Mutating a nanobody against an HMG box protein from Chlorella ohadii

The binder covers a largely helical surface of an HMG box domain-containing protein from Chlorella ohadii, where alanines, methionines and aromatic rings lie among charged and polar side chains. All structures and outcomes here are predictions, with no experimental affinity data behind them.

Target, possibly one domain of the protein: MRLPAEKEAAREAAREVQTKWRANMSPAEKEAYREAMNEAQRTYRVNMSPAEKEAMNEARRDKRVNMSPAEKEAYREADRNKKKARTH

Starting nanobody: QVQLQESGGGLVQPGGSLRLSCAASGSTFSIYFMGWYRQAPGKQRELVAAIISDSFTRYADSVKGRFTISRDNAKNTVYLQMNSLKPEDTAVYYCTAISFPDNEAYWGQGTQVTVSS

Folding the sequences together gives this model.
Amino acid sequence: MRLPAEKEAAREAAREVQTKWRANMSPAEKEAYREAMNEAQRTYRVNMSPAEKEAMNEARRDKRVNMSPAEKEAYREADRNKKKARTH
Amino acid sequence: QVQLQESGGGLVQPGGSLRLSCAASGSTFSIYFMGWYRQAPGKQRELVAAIISDSFTRYADSVKGRFTISRDNAKNTVYLQMNSLKPEDTAVYYCTAISFPDNEAYWGQGTQVTVSS
Repeated sequence: MRLPAEKEAAREAAREVQTKWRANMSPAEKEAYREAMNEAQRTYRVNMSPAEKEAMNEARRDKRVNMSPAEKEAYREADRNKKKARTH
Repeated sequence: QVQLQESGGGLVQPGGSLRLSCAASGSTFSIYFMGWYRQAPGKQRELVAAIISDSFTRYADSVKGRFTISRDNAKNTVYLQMNSLKPEDTAVYYCTAISFPDNEAYWGQGTQVTVSS
């Protein structure tokens, strides 16, 4: 089990990669990146157990209850895009 | 919970090749990002290659054209093929993975790559 400081460093490195590399992408690369992320999220959801799905749904409800208006709008936009991806 | 196990490091002459492997075990279906970063003594760590969802790959400018990342889903293993190695590539190489839902990050113990005459 990793120490809290090591976990924070790993998460910071991962965020840096996603933000820095995405900032330098062409529009076509950004679309490909987004599609890869959408596919990964779909695969994750398909493979979750029922208990894991229920725990995730509860956490998402709790997050929504505590979101600012701006955060709620970002969440709704992401959810709309996920539904569009599923109709294919 | 995900565990990462690296292998394939070693000593090689300039111009040589090595293939690093990183086997993932545990809840691997939750992993969406796998990659390799490296750190030389006294230097900042550098992410050299990453793969998302088995299809989207990117590389640091310093390794483009020389390194190739790939993934074998049947083995839950990611590879880094390193060709045309230079002394500047000398570092400890760490496999990393990021999982849903909270972007939990994992990394291995590191494997030493030394490129020297």

Numbering runs sequentially along each chain, without an antibody scheme. Each step mutates the template, the best design so far. Mutated residues belong to the binder, and the residues they touch belong to the target.

1. I98T alters CDR3, where Ile98 grazes target Gln18. Due to this mutation, the predicted interaction is essentially undisturbed, and the template stays. Thr98 hydrogen-bonds to Gln18, but that bond may only repay the cost of stripping water from both partners.

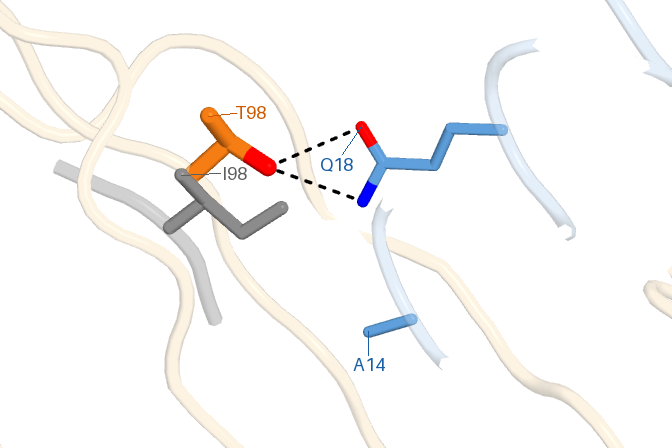
I98T beside target Ala14 and Gln18, with the old side chain gray, the new one orange and target residues blue. These views use one predicted model apiece and draw its polar contacts as dashes; only those that persist from model to model count as bonds in the text.

2. Y32T+F33L replaces two CDR1 rings: Tyr32 rests on target Met37, while Phe33 has no steady contact. Compared with the template, the pair is predicted to reduce affinity and is dropped. No reliable pose emerges. The smaller side chains may remove packing or loop support, but neither can be blamed alone.

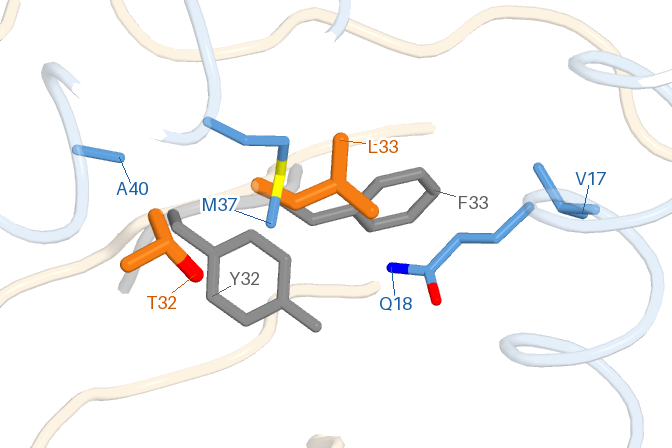
Y32T+F33L overlaid on the earlier pose, near target Val17, Gln18, Met37 and Ala40.

3. A105L enlarges a CDR3 alanine that lies against target Arg11. The mutation probably leaves the binder binding more tightly, and it enters the template. The pose shifts: Leu105 covers Ala13, Ala14 and Val17, and forms backbone hydrogen bonds with Arg2 and Ala10. Binder Glu104 gains a salt bridge to target Arg2. The small alanines plausibly leave a hydrophobic patch that leucine can fill.

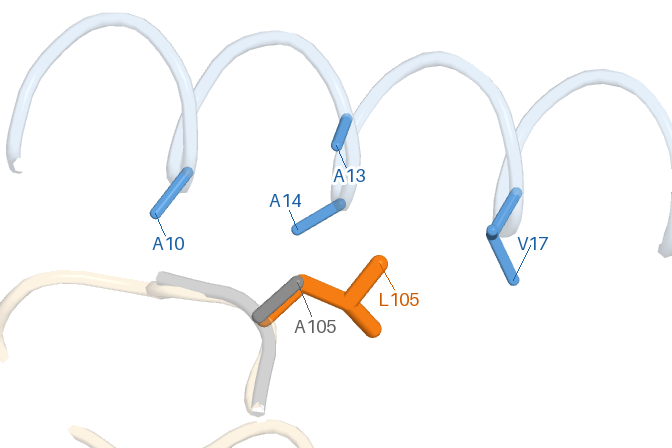
A105L near target Ala10, Ala13, Ala14 and Val17, with the old binder overlaid on the new pose.

4. F29S removes a CDR1 ring that contacts target Tyr44 and Asn47. Due to this mutation, the modelled interaction is undermined, so Phe29 stays. The variant cannot be placed with confidence, suggesting that a small polar serine is no substitute for the ring's broad surface.

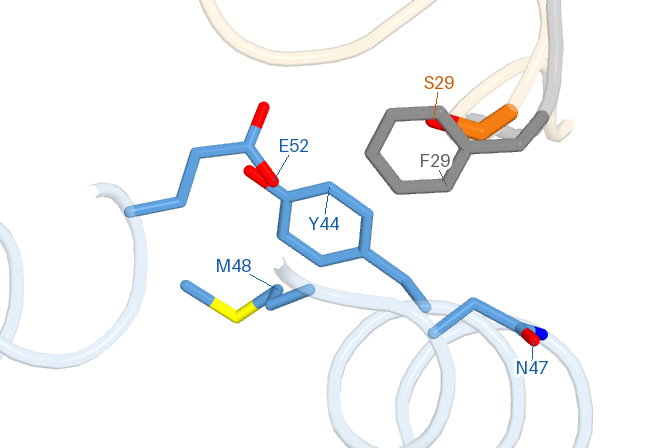
F29S overlaid on the earlier pose, near target Tyr44, Asn47 and Met48.

5. S53N changes a CDR2 serine that only brushes target Ala36, Glu39 and Ala40. Compared with the template, it is predicted to enhance affinity and is carried forward. Asn53 settles against Ala40, its modest extra length apparently closing a gap.

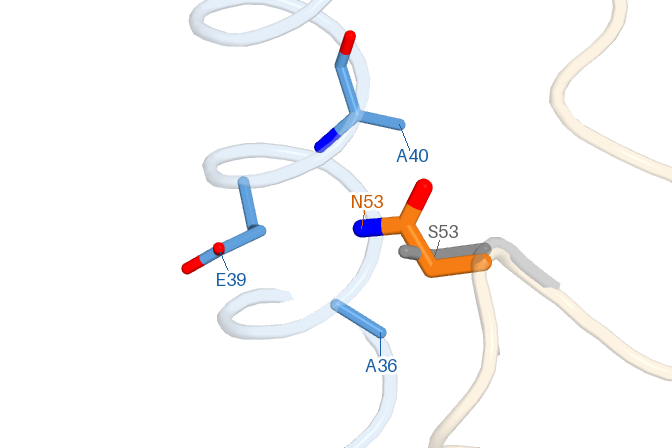
S53N beside target Ala36, Glu39 and Ala40.

6. R58Y+N103M spans two loops. In CDR2, Arg58 forms a salt bridge with target Glu29, hydrogen-bonds to the backbone of Trp21 and Ala23, and lies against Trp21 and Met25. In CDR3, Asn103 skims Ala10, Arg11 and Ala14. The pair probably leaves the binder binding less tightly and is discarded. Tyr58 touches Met25 and Glu29 without the polar links, while Met103 remains peripheral. Losing arginine's network is the likelier cause, though it is not isolated.

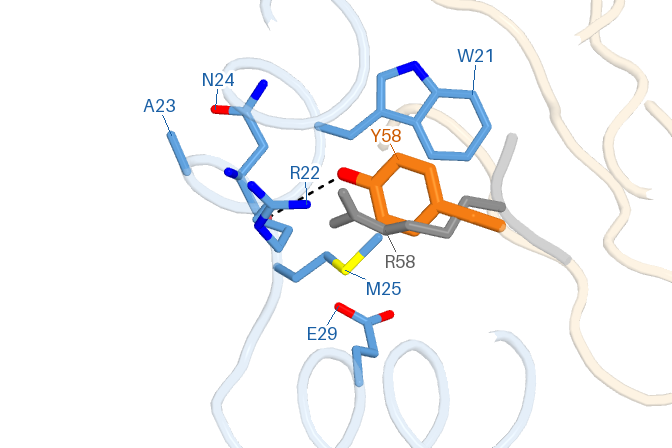
R58Y near target Trp21, Ala23, Met25 and Glu29.

7. I52P alters a CDR2 isoleucine nestled against target Tyr33, Ala36 and Met37. Due to this mutation, the computed interaction is undermined, and the template stands. Pro52 reaches only Tyr33, and binder Asn53 moves from target Ala40 toward Ala32 and Ala36. Proline likely fills too little space and constrains the loop.

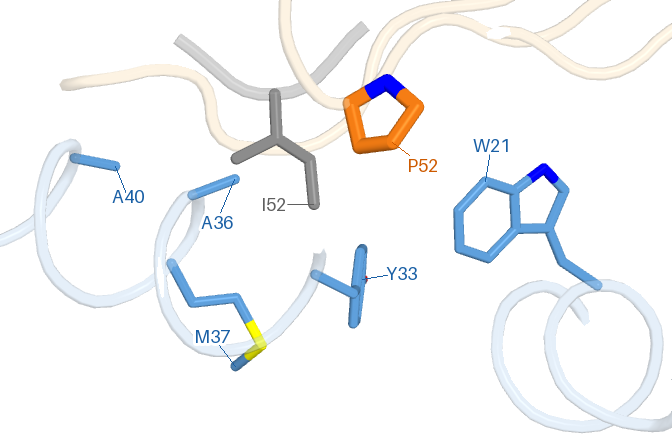
I52P near target Tyr33, Ala36 and Met37.

8. F33M+D102K changes Phe33, which now contacts target Val17 and Trp21, and CDR3 Asp102, which grazes Arg11. The pair is predicted to reduce affinity relative to the template and is set aside. Met33 retains only Trp21, and Lys102 finds no steady partner. Reduced packing or a positive charge near Arg11 could each contribute.

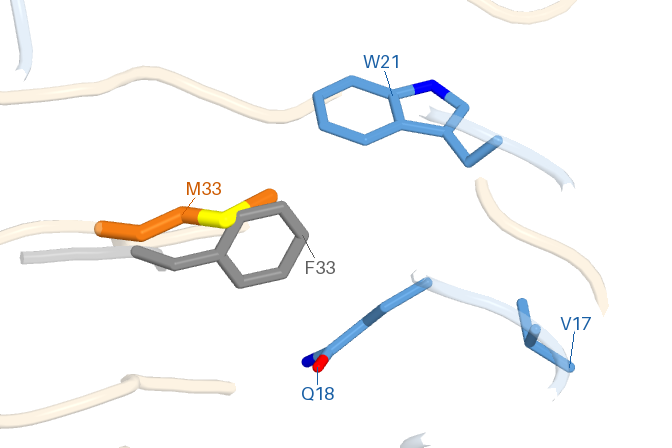
F33M near target Val17, Gln18 and Trp21.

9. S30G+Y106F trims CDR1 Ser30, which touches target Tyr44, and CDR3 Tyr106, which rests on Arg2. The pair probably leaves the binder binding about as tightly, so the template is unchanged. Gly30 scarcely reaches Tyr44, while Phe106 keeps Arg2. Binder Asp102 gains a salt bridge to target Lys7 as binder Glu104 loses one to Arg11. Neither hydroxyl appears essential.

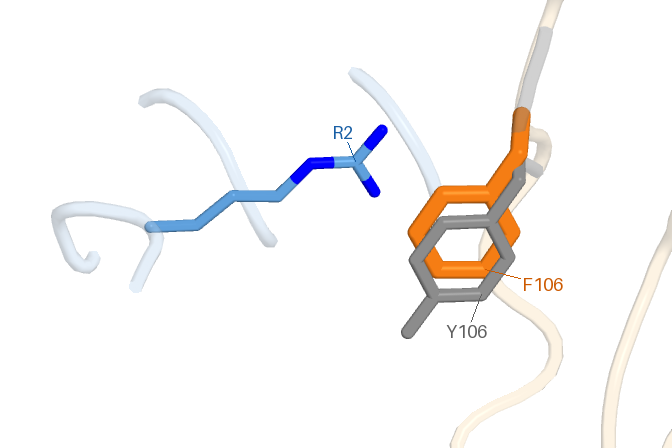
Y106F beside target Arg2.

10. I52M+I98L exchanges two isoleucines: Ile52 contacts target Tyr33, Ala36 and Met37, and Ile98 now lies on Ala14 and Gln18. Due to these mutations, the predicted interaction is severely undermined, and both are dropped. The new residues keep the same partners, though binder Asn53, Pro101 and Glu104 each lose a contact. These changes do not readily explain so large an effect.

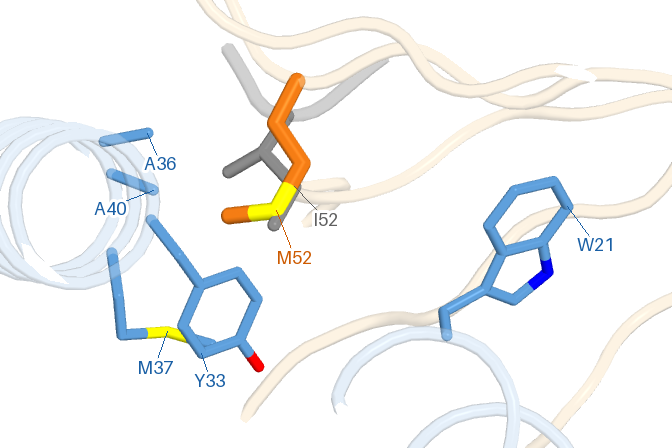
I52M near target Tyr33, Ala36 and Met37.

11. I52W+P101N replaces Ile52, still on target Tyr33, Ala36 and Met37, and CDR3 Pro101, which leans on Tyr44. Compared with the template, the pair is predicted to enhance affinity greatly, and both mutations are kept. Trp52 lies against Gln18, Trp21 and Tyr33 and hydrogen-bonds to Gln18, while Asn101 hydrogen-bonds to Tyr44. The indole seems suited to this mixed aromatic and polar site, but this step cannot apportion the credit.

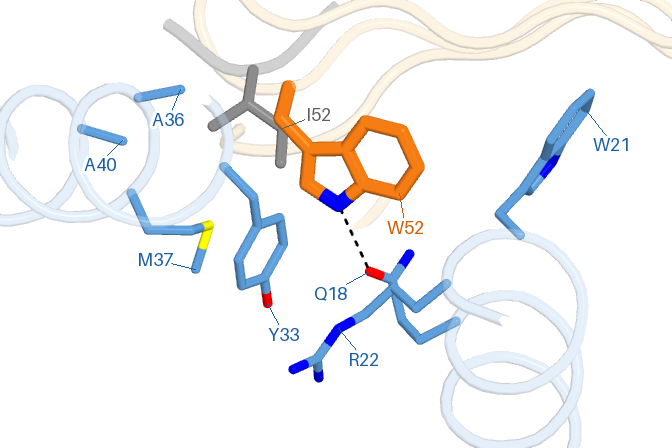
I52W near target Gln18, Trp21, Tyr33 and Met37.

12. L105I substitutes an isomer for the leucine that covers target Ala13, Ala14 and Val17 and makes backbone hydrogen bonds with Arg2 and Ala10. The mutation probably leaves the binder binding far less tightly, so Leu105 remains. No dependable pose is found. Isoleucine branches nearer the backbone and may crowd that close approach, implying that shape matters as well as hydrophobicity.

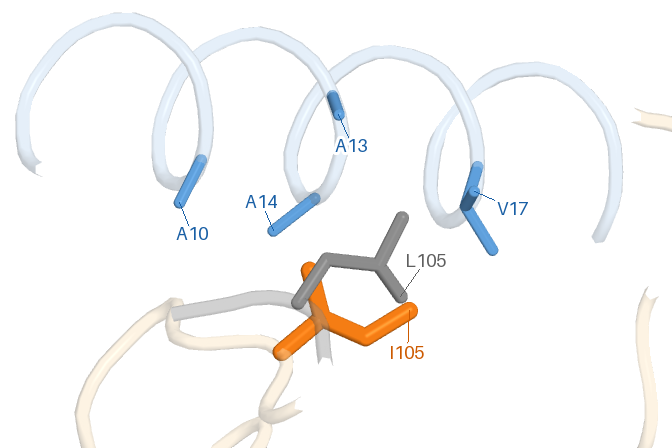
L105I near target Ala10, Ala13, Ala14 and Val17.

13. R58T+F100P changes Arg58, linked to target Trp21, Ala23 and Glu29, and CDR3 Phe100, which spans Met37, Ala40, Gln41 and Tyr44. Due to these mutations, the modelled interaction is badly undermined, and the template stays. Thr58 merely touches Trp21, Pro100 keeps only Tyr44, and binder Trp52 loses its hydrogen bond to target Gln18. Both replacements seem too short, although their effects cannot be separated.

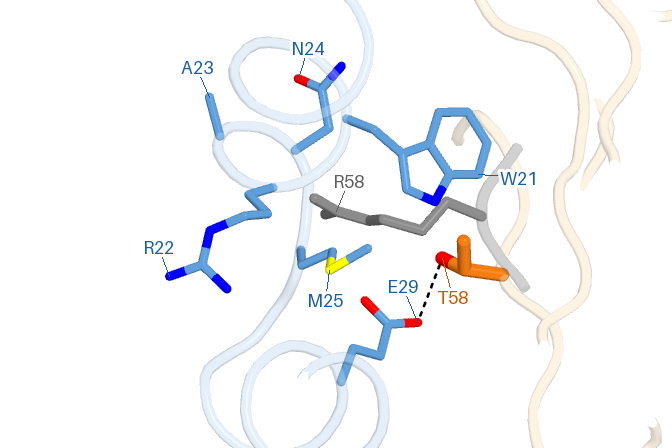
R58T near target Trp21, Ala23, Met25 and Glu29.

14. F100E+N101L alters Phe100, on that same patch, and Asn101, which hydrogen-bonds to target Tyr44. The pair is predicted to reduce affinity sharply relative to the template and is discarded. Its placement is too uncertain to assign contacts. Glutamate would bring charge onto a mostly nonpolar surface, and leucine's side chain cannot hydrogen-bond, so either may contribute.

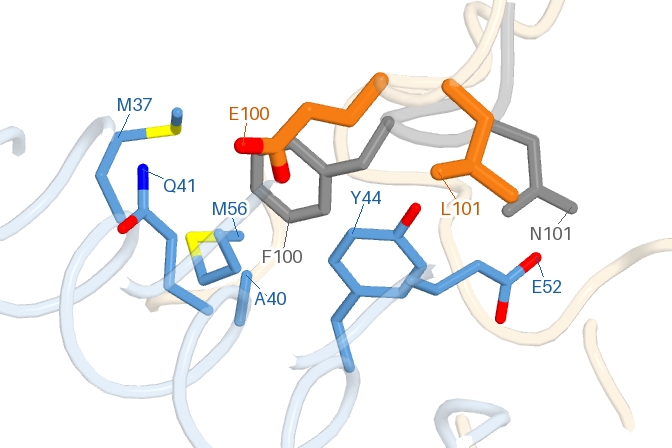
F100E+N101L overlaid on the earlier pose, near target Met37, Ala40, Gln41 and Tyr44.

15. W52I restores isoleucine in place of the tryptophan that contacts target Gln18, Trp21 and Tyr33. The reversion probably leaves the binder binding less tightly, so Trp52 is retained. Ile52 touches Trp21, Tyr33, Ala36 and Met37 but misses Gln18. Because Asn101 is unchanged, this step isolates a benefit from tryptophan, plausibly its broad ring and hydrogen bond.

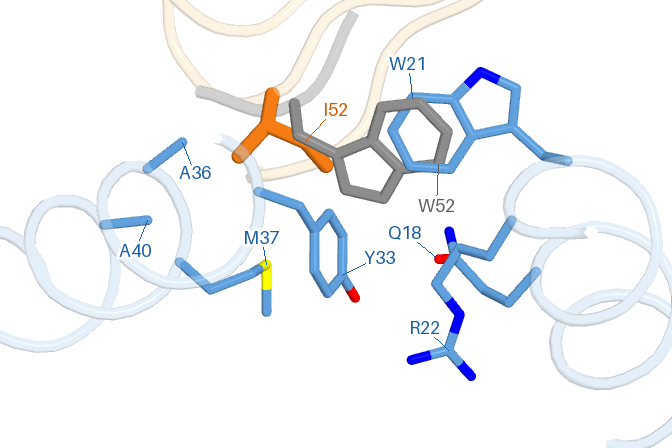
W52I near target Gln18, Trp21, Tyr33 and Met37.

16. N53Y+L105Q replaces Asn53, now against target Ala36 and Ala40, and Leu105, on Ala13, Ala14 and Val17. Due to these mutations, the computed interaction is strongly undermined, and neither is kept. Tyr53 adds contacts with Glu39 and Thr43, including a hydrogen bond to the latter. Gln105 keeps the backbone bonds but loses Val17. Binder Phe29 leaves target Tyr44, and binder Phe33 and Ala50 leave target Trp21. A bulky tyrosine, a polar glutamine or both may unsettle the wider fit.

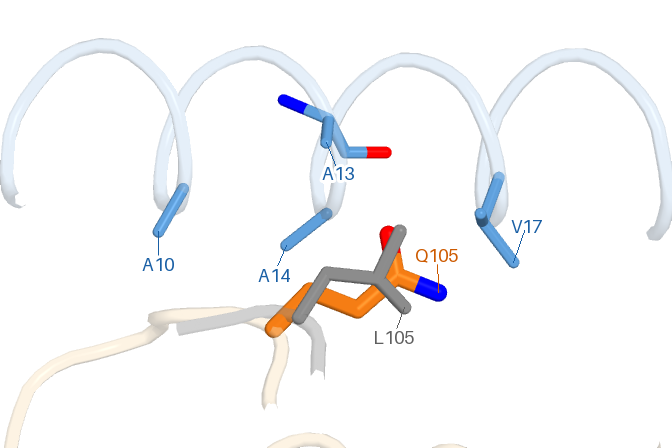
L105Q near target Ala10, Ala13, Ala14 and Val17.

The best design overall is the template from step 11, carrying I52W+S53N+P101N+A105L. It has a confidently modelled interface and is predicted to bind far better than the starting nanobody.

Final nanobody: QVQLQESGGGLVQPGGSLRLSCAASGSTFSIYFMGWYRQAPGKQRELVAAIWNDSFTRYADSVKGRFTISRDNAKNTVYLQMNSLKPEDTAVYYCTAISFNDNELYWGQGTQVTVSS

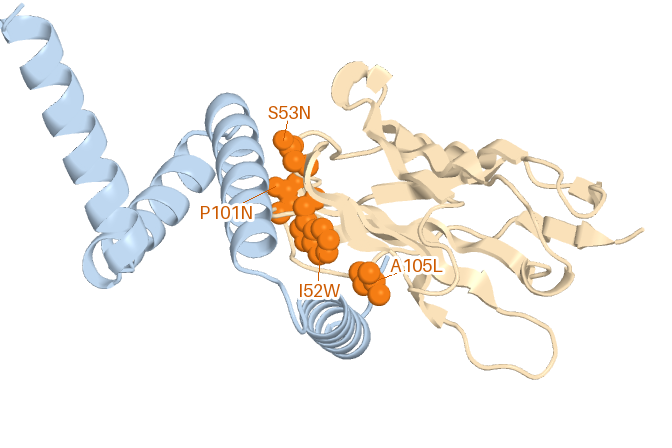
The final complex, with the target pale blue, the binder pale orange and side chains that differ from the start shown as orange spheres.

For this target, the predictions favor well-fitted hydrophobic side chains supported by a few polar links. The clearest preferences are leucine at binder position 105, over target Ala13, Ala14 and Val17; tryptophan at 52, among Gln18, Trp21 and Tyr33; phenylalanine at 29, against Tyr44 and Asn47; and a medium-sized asparagine at 53, beside Ala36 and Ala40.

Paired mutations suggest, less firmly, keeping the binder's rings at 32, 33 and 100, Arg58 to reach target Glu29 and the nearby backbone, and Asn101 to hydrogen-bond with target Tyr44. Binder Glu104, never mutated, complements target Arg2 and Arg11.

The predictions tolerate threonine at binder position 98 and the joint loss of hydroxyls at 30 and 106. They disfavor proline at 52, isoleucine at 105 and serine at 29, along with the pairs that shorten Arg58 or put charge at 100.